Mutations in a minibinder against SoxY

A phenylalanine in a loop of the thiosulfate oxidation carrier protein SoxY is the most distinctive residue of this site, with side chains from distant parts of an 85-residue minibinder gathered around it. The rest of the site includes strands bearing hydrophobic residues and loops bearing charged ones. All structures and binding effects described here are computed, not measured.

Target sequence: MHLRRRTFFVTGLSATAMLTLLPEASAKQIADAIDNFTGGAQLSEGGVDLAIDSIAENGFTVPVEVFADNAVSIAIFADDNPDAEVVVFTFGQFAGKRRASTRMRLARSQNVIAIAQMADGTYRSTAKKVAVIIGGCGA

Starting binder sequence: MSELVEPFRIKIKGYTRVNIKIDEEKKRVTIRAERKDDGSELEITIDYDDDGNAAKNGKRLHYRKYATKPDDNDEIGVFLFFEAQ

Here is the predicted structure of the unmutated complex.
């Protein structure tokens, strides 16, 4: 009888369940996200301004501003968020100042990293440590 | 033939309901989107500078703006083009 009442039971962790283990994956995710943006280029400190408070009261909505004169693009990363790459801005002909403001989510206290691809092909970086009072992921 | 000029493009991940507003008086673009997992609002502000292109041509700028559908990595692009008509 085909109906032994116990059809093949598919066991195993779903992709979603594995994603709930993010602390182990966070370092690889940030490294991969940066490498994807820079193509593995070496970063030089400075040349990009990152304006963010050192203490964020509400991690759900943290004001951030980035600026880099002569930047082709600027990317913002967070090294302990579910997604390390926050946003990438690419500037074109009608761009004003190479400046953008955003409100980002910080899941917990972590580093926020701005990396600018400069017109001369170099990559510039600035990182700031942010203490988060109310985490932006409810954890 | 009209020229399309792109002041910027934006790549974001994990968002939906993208809204793009252009404030021509301030020469400022505001992009709003909603984060899928918690409903929180993303707000991005970028200034543009159409000085010299619009004024030289004596024409109103036509804006083309859109957000792509999410790709396999849940990434969307937000695009803005100016066209002199």
């Amino acid at each position: 009888m085909h109906l032994r009442r116990r059809t093949f039971f598919v066991t195993g962790l779903s992709a979603t369940a594995m994603l709930t283990l993010l602390p182990e994956a966070s370092a690889k995710q940030i490294a991969d996200a940066i490498d994807n943006f820079t193509g593995g280029a070496q970063l030089s400190e400075g040349g990009v301004d990152l304006a963010i408070d050192s203490i964020a009261e509400n991690g759900f909505t943290v004001p951030v501003e980035v600026f880099a004169d002569n930047a082709v693009s600027i990317a913002i990363f967070a090294d302990d968020n579910p997604d390390a790459e926050v946003v990438v801005f690419t500037f074109g002909q009608f761009a004003g100042k190479r400046r953008a403001s955003t409100r980002m989510r910080l899941a917990r206290s972590q580093n926020v990293i701005a990396i600018a691809q400069m017109a001369d092909g170099t990559y510039r970086s600035t990182a700031k440590k942010v203490a988060v009072i109310i985490g932006g992921c409810g954890a | 033939m009209s020229e399309l000029v792109e002041p910027f493009r934006i790549k974001i991940k994990g968002y939906t309901r993208v809204n793009i507003k252009i404030d021509e008086e301030k020469k400022r673009v505001t992009i709003r989107a909603e984060r899928k997992d918690d409903g929180s609002e993303l707000e991005i502000t970028i200034d543009y500078d159409d000085d010299g292109n619009a004024a030289k041509n004596g024409k109103r700028l036509h804006y083309r703006k859109y957000a792509t559908k999410p790709d396999d990595n849940d990434e969307i692009g937000v695009f803005l083009f100016f066209e002199a008509q």

In the starting model, binder strands around R9 and T45 form backbone hydrogen bonds with target strands around T90 and S101, while binder V5, P7, N53 and F82 meet the loop phenylalanine, target F94. Each trial mutates the current lead, the best binder so far, and is compared with it. Mutations are carried forward only where stated.

Trial 1 makes F8→Y at a strand position that rests against target F91. Predicted affinity falls. The tyrosine keeps that contact and reaches target A95, but binder P7 and D49 lose their contacts with target F94. Accommodating the hydroxyl may shift the binder against this loop.

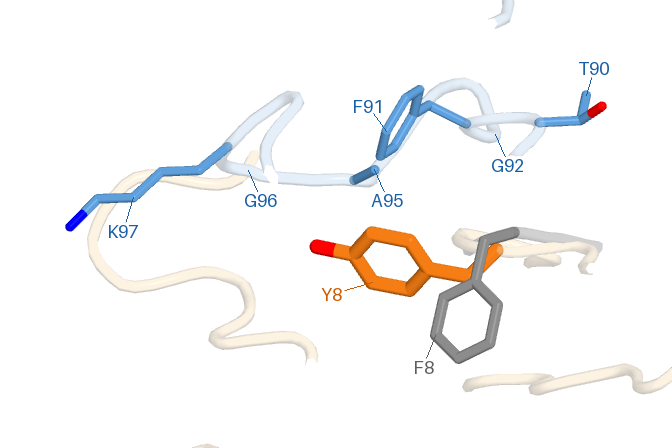
F8→Y near target F91 and A95, with the old side chain gray, the new one orange and target residues blue. The close-ups each come from a single predicted structure, whose polar contacts are dashed; the discussion ignores those that don't recur across predictions.

Trial 2 combines I10→L and I46→Y, replacing strand residues that touch target F89 and A100, respectively. The design ranks far worse, and no reliable bound arrangement emerges. Tyrosine may be too bulky here, or leucine the wrong shape, but their effects cannot be separated.

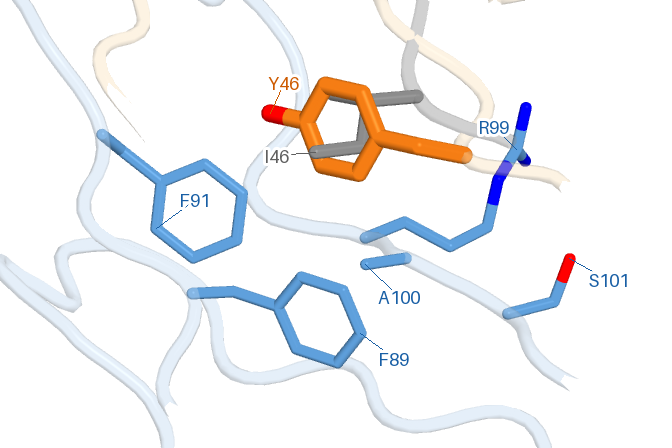
I46→Y beside target F89, F91 and A100.

In trial 3, D38→L replaces a loop aspartate that forms a salt bridge with target R105. The mutation is predicted to diminish binding. The binder's placement becomes uncertain, plausibly because leucine cannot pair with the arginine's positive charge.

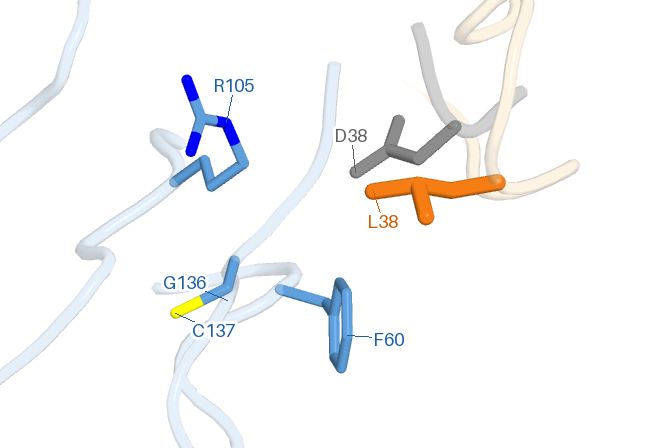
D38→L near target F60 and R105.

Trial 4 pairs V5→F with K11→V. The original valine touches target Q93 and F94, while the lysine lies against target V88 and forms a salt bridge with E85. This variant is predicted to bind more weakly. Binder F5 finds no lasting contact, and V11 retains only the backbone hydrogen bond to target V88. Lost side-chain interactions at either position could be responsible.

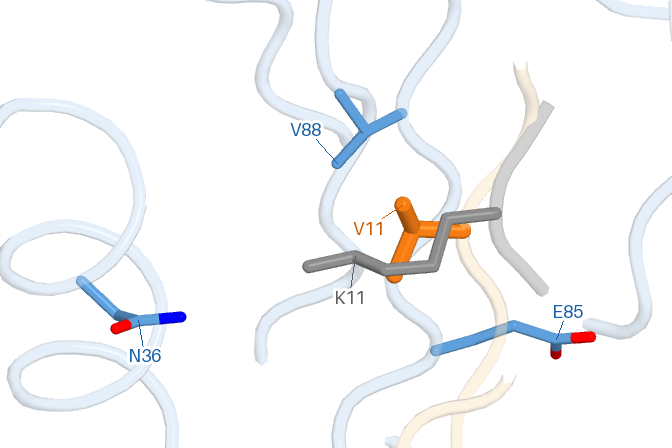
K11→V with target N36, E85 and V88.

Trial 5 introduces D37→S, D38→R, S40→T and E43→K. Both aspartates form salt bridges with target R105, the serine grazes target F60, and the glutamate makes backbone hydrogen bonds with target T102 and R103. Predicted affinity falls sharply, and the complex cannot be modelled with confidence. Trading acidic residues for basic ones near target arginines probably causes repulsion, although no single mutation can be blamed.

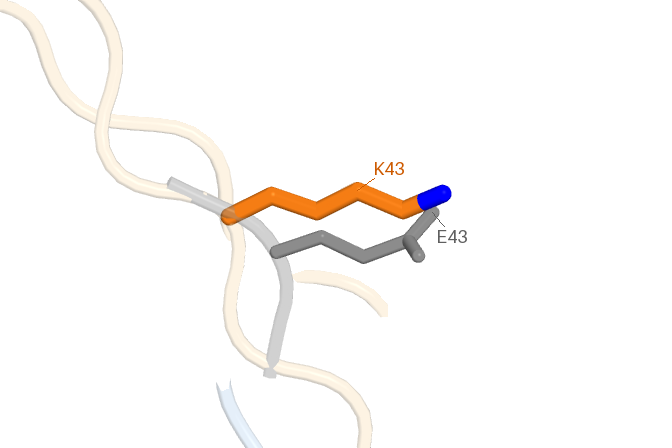
E43→K, with no target residue close enough to be drawn.

Trial 6 makes K13→N and F82→I, changing a lysine that pairs with target D83 and a ring that contacts target F94. The result ranks worse. Binder I82 still meets F94, whereas N13 only brushes target E85. The missing salt bridge is a plausible cause, though the smaller side chain at 82 may contribute.

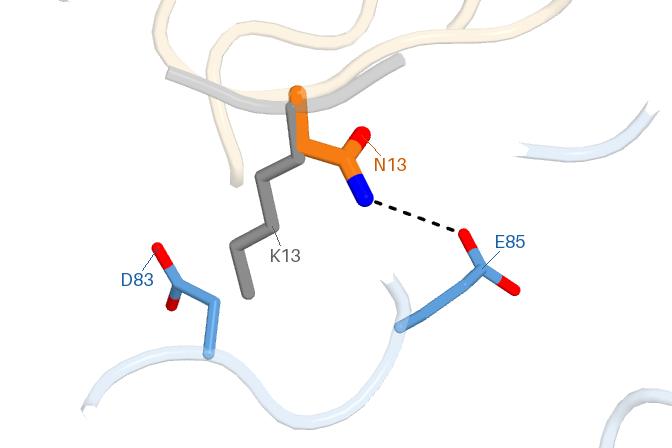
K13→N beside target D83 and E85.

In trial 7, F8→E replaces the ring lying against target F91, and Y48→W alters a residue at the fringe of target F94, A95 and G96. The pair is predicted to diminish binding and yields no dependable pose. A carboxylate would suit the aromatic F91 poorly, and trial 1 also hints that binder position 8 disfavors polar groups, but the tryptophan's share is unknown.

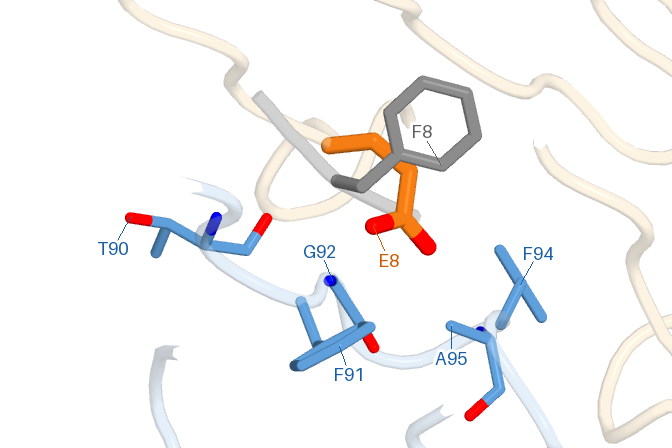
F8→E near target F91, F94 and A95.

Trial 8 combines D38→Y, at the partner of target R105, with E75→P, at a strand glutamate close to the like-charged target E85. Predicted affinity falls, and the binding geometry is unresolved. Any relief of repulsion may be outweighed by losing the salt bridge or by proline disrupting the strand.

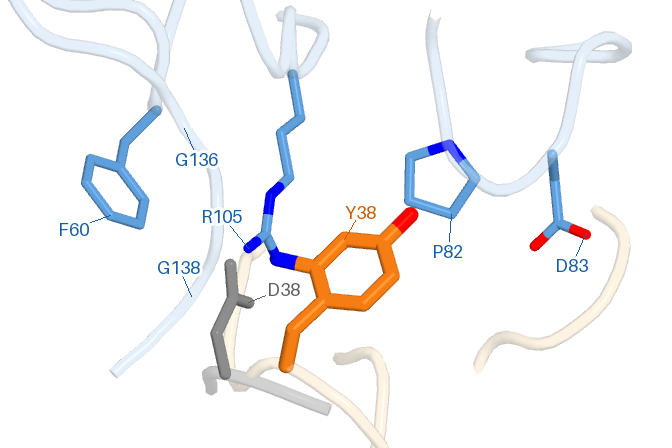
D38→Y near target F60, D83 and R105.

Trial 9 makes V5→L, R9→M, Y48→I and D50→L. The valine contacts target Q93 and F94, the arginine pairs with target T90, the tyrosine skims the F94 loop, and the aspartate has no stable partner. The design is predicted to bind more weakly. Binder M9 preserves the T90 contacts and D47 gains a salt bridge to target R99, but L5 loses target Q93, and P7 loses target G92 and F94. A looser fit around that loop may explain the decline.

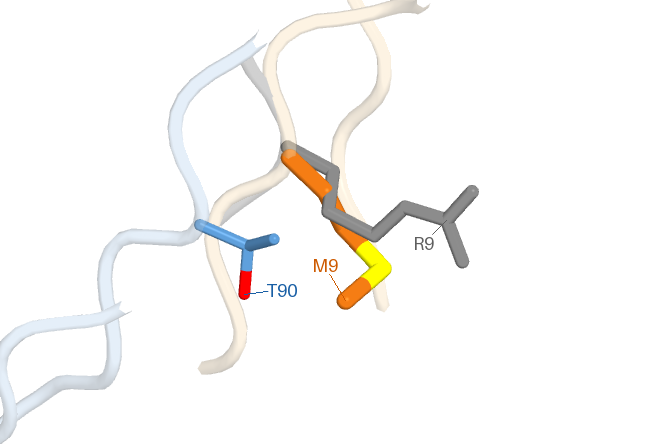
R9→M beside target T90.

Trial 10 brings together E6→H, at a residue whose backbone bonds to target Q93, and I10→Q, at one that lies against target F89. It ranks far worse, with no trustworthy placement of the binder. A polar amide is probably a poor partner for F89, though the histidine may also matter.

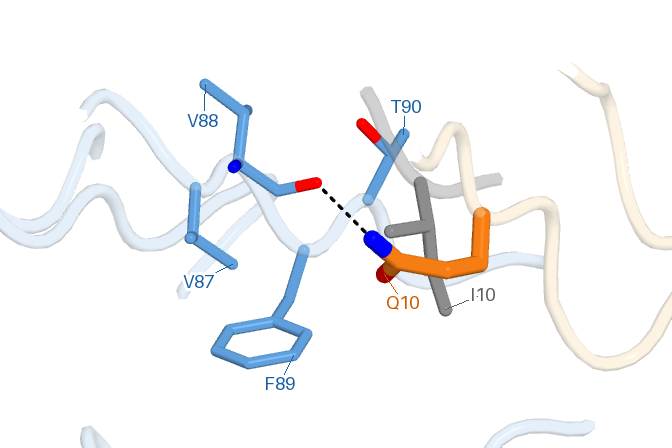
I10→Q with target V87, V88, F89 and T90.

In trial 11, N53→K changes a loop asparagine that touches target F94. Predicted affinity rises sharply, and this design becomes the current lead. The lysine also touches F94, so the contacts alone do not explain the gain. Its longer aliphatic chain may cover the ring better, or its charge may stabilize the binder's aspartate-rich loop.

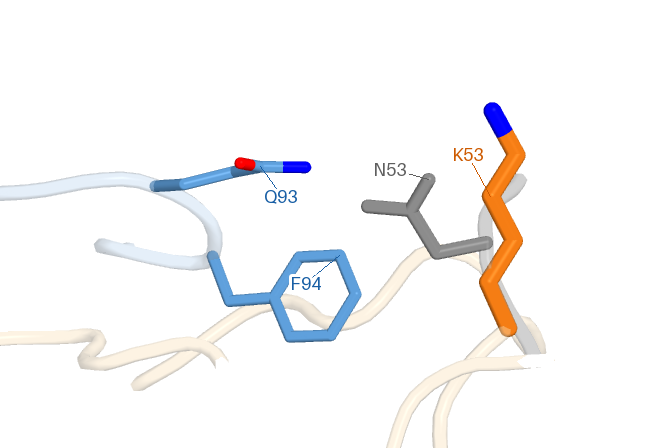
N53→K beside target Q93 and F94.

Trial 12 makes P7→L at a loop proline that contacts target F94 and forms a backbone hydrogen bond with G92. The variant is predicted to bind far more weakly. Leucine keeps both interactions and binder D49 gains a backbone bond to target A95, but those from binder E6 to target Q93 and from binder D47 to target G96 disappear. Proline's rigidity probably helps align the binder with this loop.

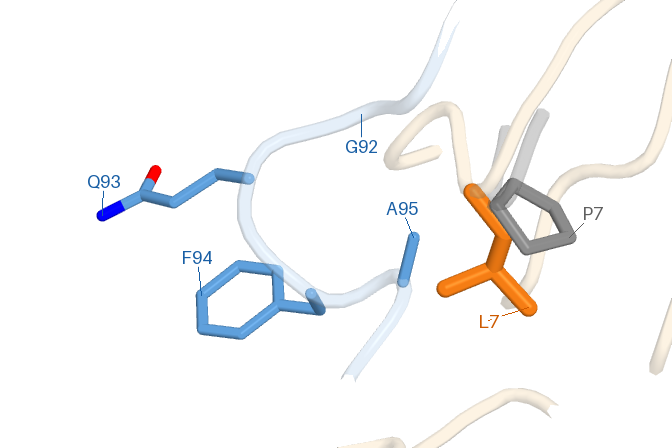
P7→L with target G92, Q93, F94 and A95.

Trial 13 introduces E41→I, I46→L, D51→E and A84→L. Beforehand, the glutamate grazes target R103, the isoleucine meets target A100, the aspartate has no steady partner, and the alanine touches target F94. The set is predicted to boost binding, and all four mutations enter the current lead. Binder L46 reaches target F89 and F91 as well as A100, binder E51 and L84 contact F94, and binder L42 gains target M104, while I41 stays peripheral. Fuller hydrophobic packing is a likely reason, but the credit belongs to the group.

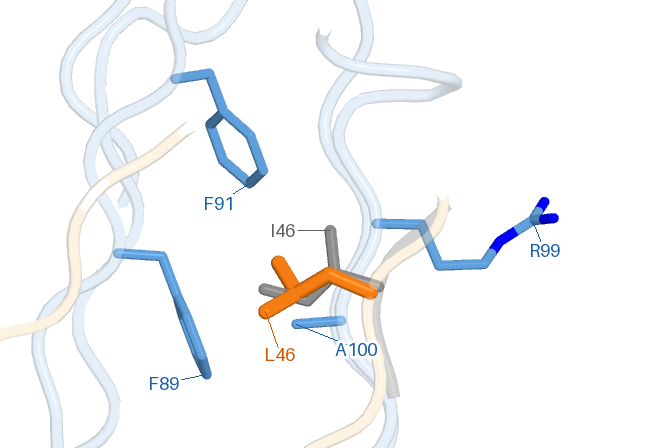
I46→L among target F89, F91, R99 and A100.

Trial 14 pairs G14→K, at a loop position without lasting target contact, with D47→E, at a residue whose backbone bonds to target G96. Predicted affinity is essentially unchanged, so neither is kept. Binder K14 forms a salt bridge with target D83, but backbone bonds to target G96 and Q93 are lost, as is the contact of binder L46 with target F91. These changes may cancel, or each may matter little.

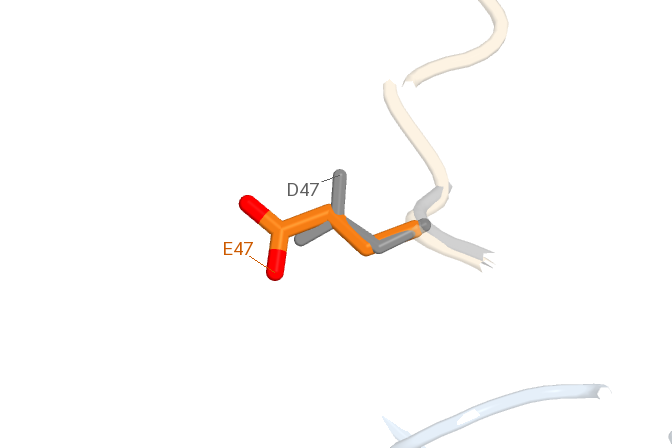
D47→E, with no target residue near enough to appear.

In trial 15, V78→I and L80→I alter strand residues that make no consistent contact with the target. The design is predicted to bind more tightly and becomes the current lead. Neither isoleucine engages the target. Elsewhere, binder F8 gains target A95 and binder D38 gains target F60, while some contacts with target Q93, T90 and F91 lapse. The contacts offer no clear explanation, and the effect may come from packing within the binder.

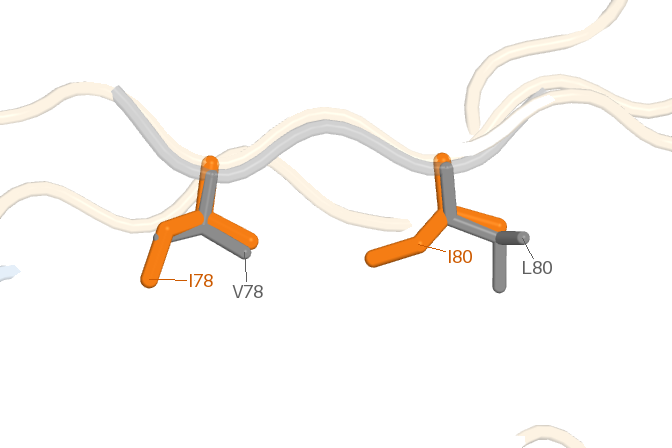
V78→I and L80→I, with no target residue within drawing range.

Trial 16 makes D47→E alone, again at the backbone partner of target G96. It ranks about the same, and the aspartate stays. The glutamate only skims target A95, G96, K97 and R99, suggesting that this particular hydrogen bond contributes little.

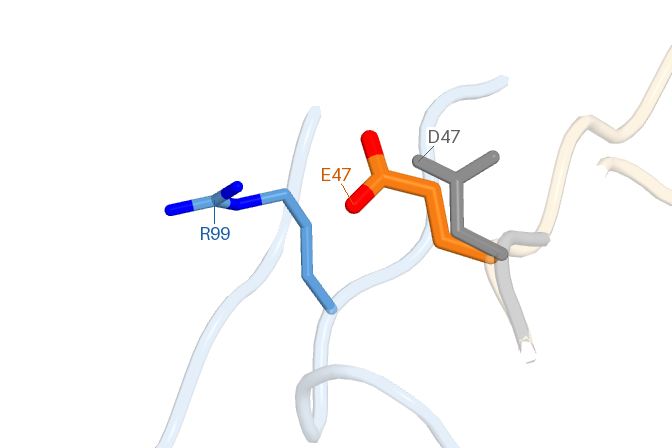
D47→E near target R99.

Trial 17 combines E34→I and K65→I, at strand positions with no persistent target contact. Predicted affinity falls. Both isoleucines remain off the interface, while binder F82 gains target F94, binder D38 loses target F60, and binder R35 approaches the like-charged target R105. Removing the charged side chains may indirectly unsettle the region facing R105.

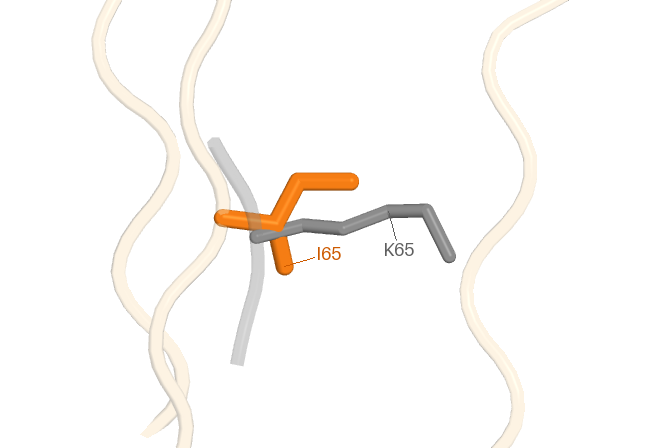
K65→I, with no target residue close enough to be shown.

The best design overall is that of trial 15, carrying E41→I, I46→L, D51→E, N53→K, V78→I, L80→I and A84→L. It ranks far better than the starting binder, and its interface is predicted with confidence.

Final binder sequence: MSELVEPFRIKIKGYTRVNIKIDEEKKRVTIRAERKDDGSILEITLDYDDEGKAAKNGKRLHYRKYATKPDDNDEIGIFIFFELQ

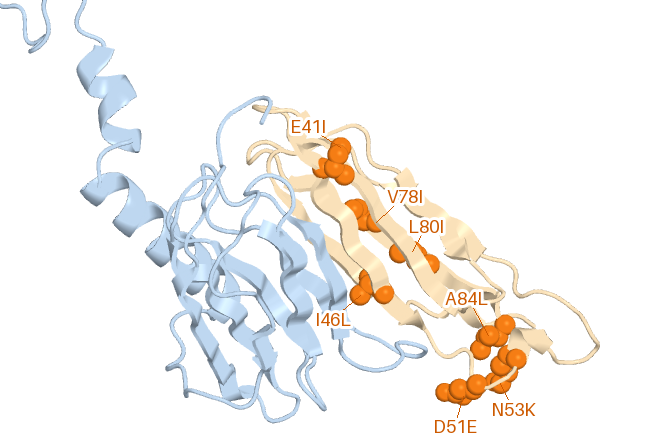
The final complex, with the target pale blue, the binder pale orange and side chains that differ from the start as orange spheres.

The predictions favor a binder that pairs its backbone with the target strands at V88 and T90 and at S101 and R103, and covers the adjoining surface with nonpolar side chains. Binder F8 meets target F91, while binder I10, I44 and L46 gather on target F89. Around target F94, the clearest preferences are lysine at binder position 53 and proline at 7, each supported by a single mutation, with V5 and L84 adding packing. The charged loops favor complementary partners: aspartate at binder position 38 for target R105 and, less certainly, lysines at 11 and 13 near target E85 and D83. Isoleucines at binder positions 78 and 80 are favored as a pair, apparently indirectly.

The predictions argue against adding polarity at binder position 8, replacing the proline at 7 or removing the acid at 38. Evidence from combined mutations also cautions against a polar residue at 10, larger side chains at 5, tyrosine at 46, and added positive charge facing target R103 and R105.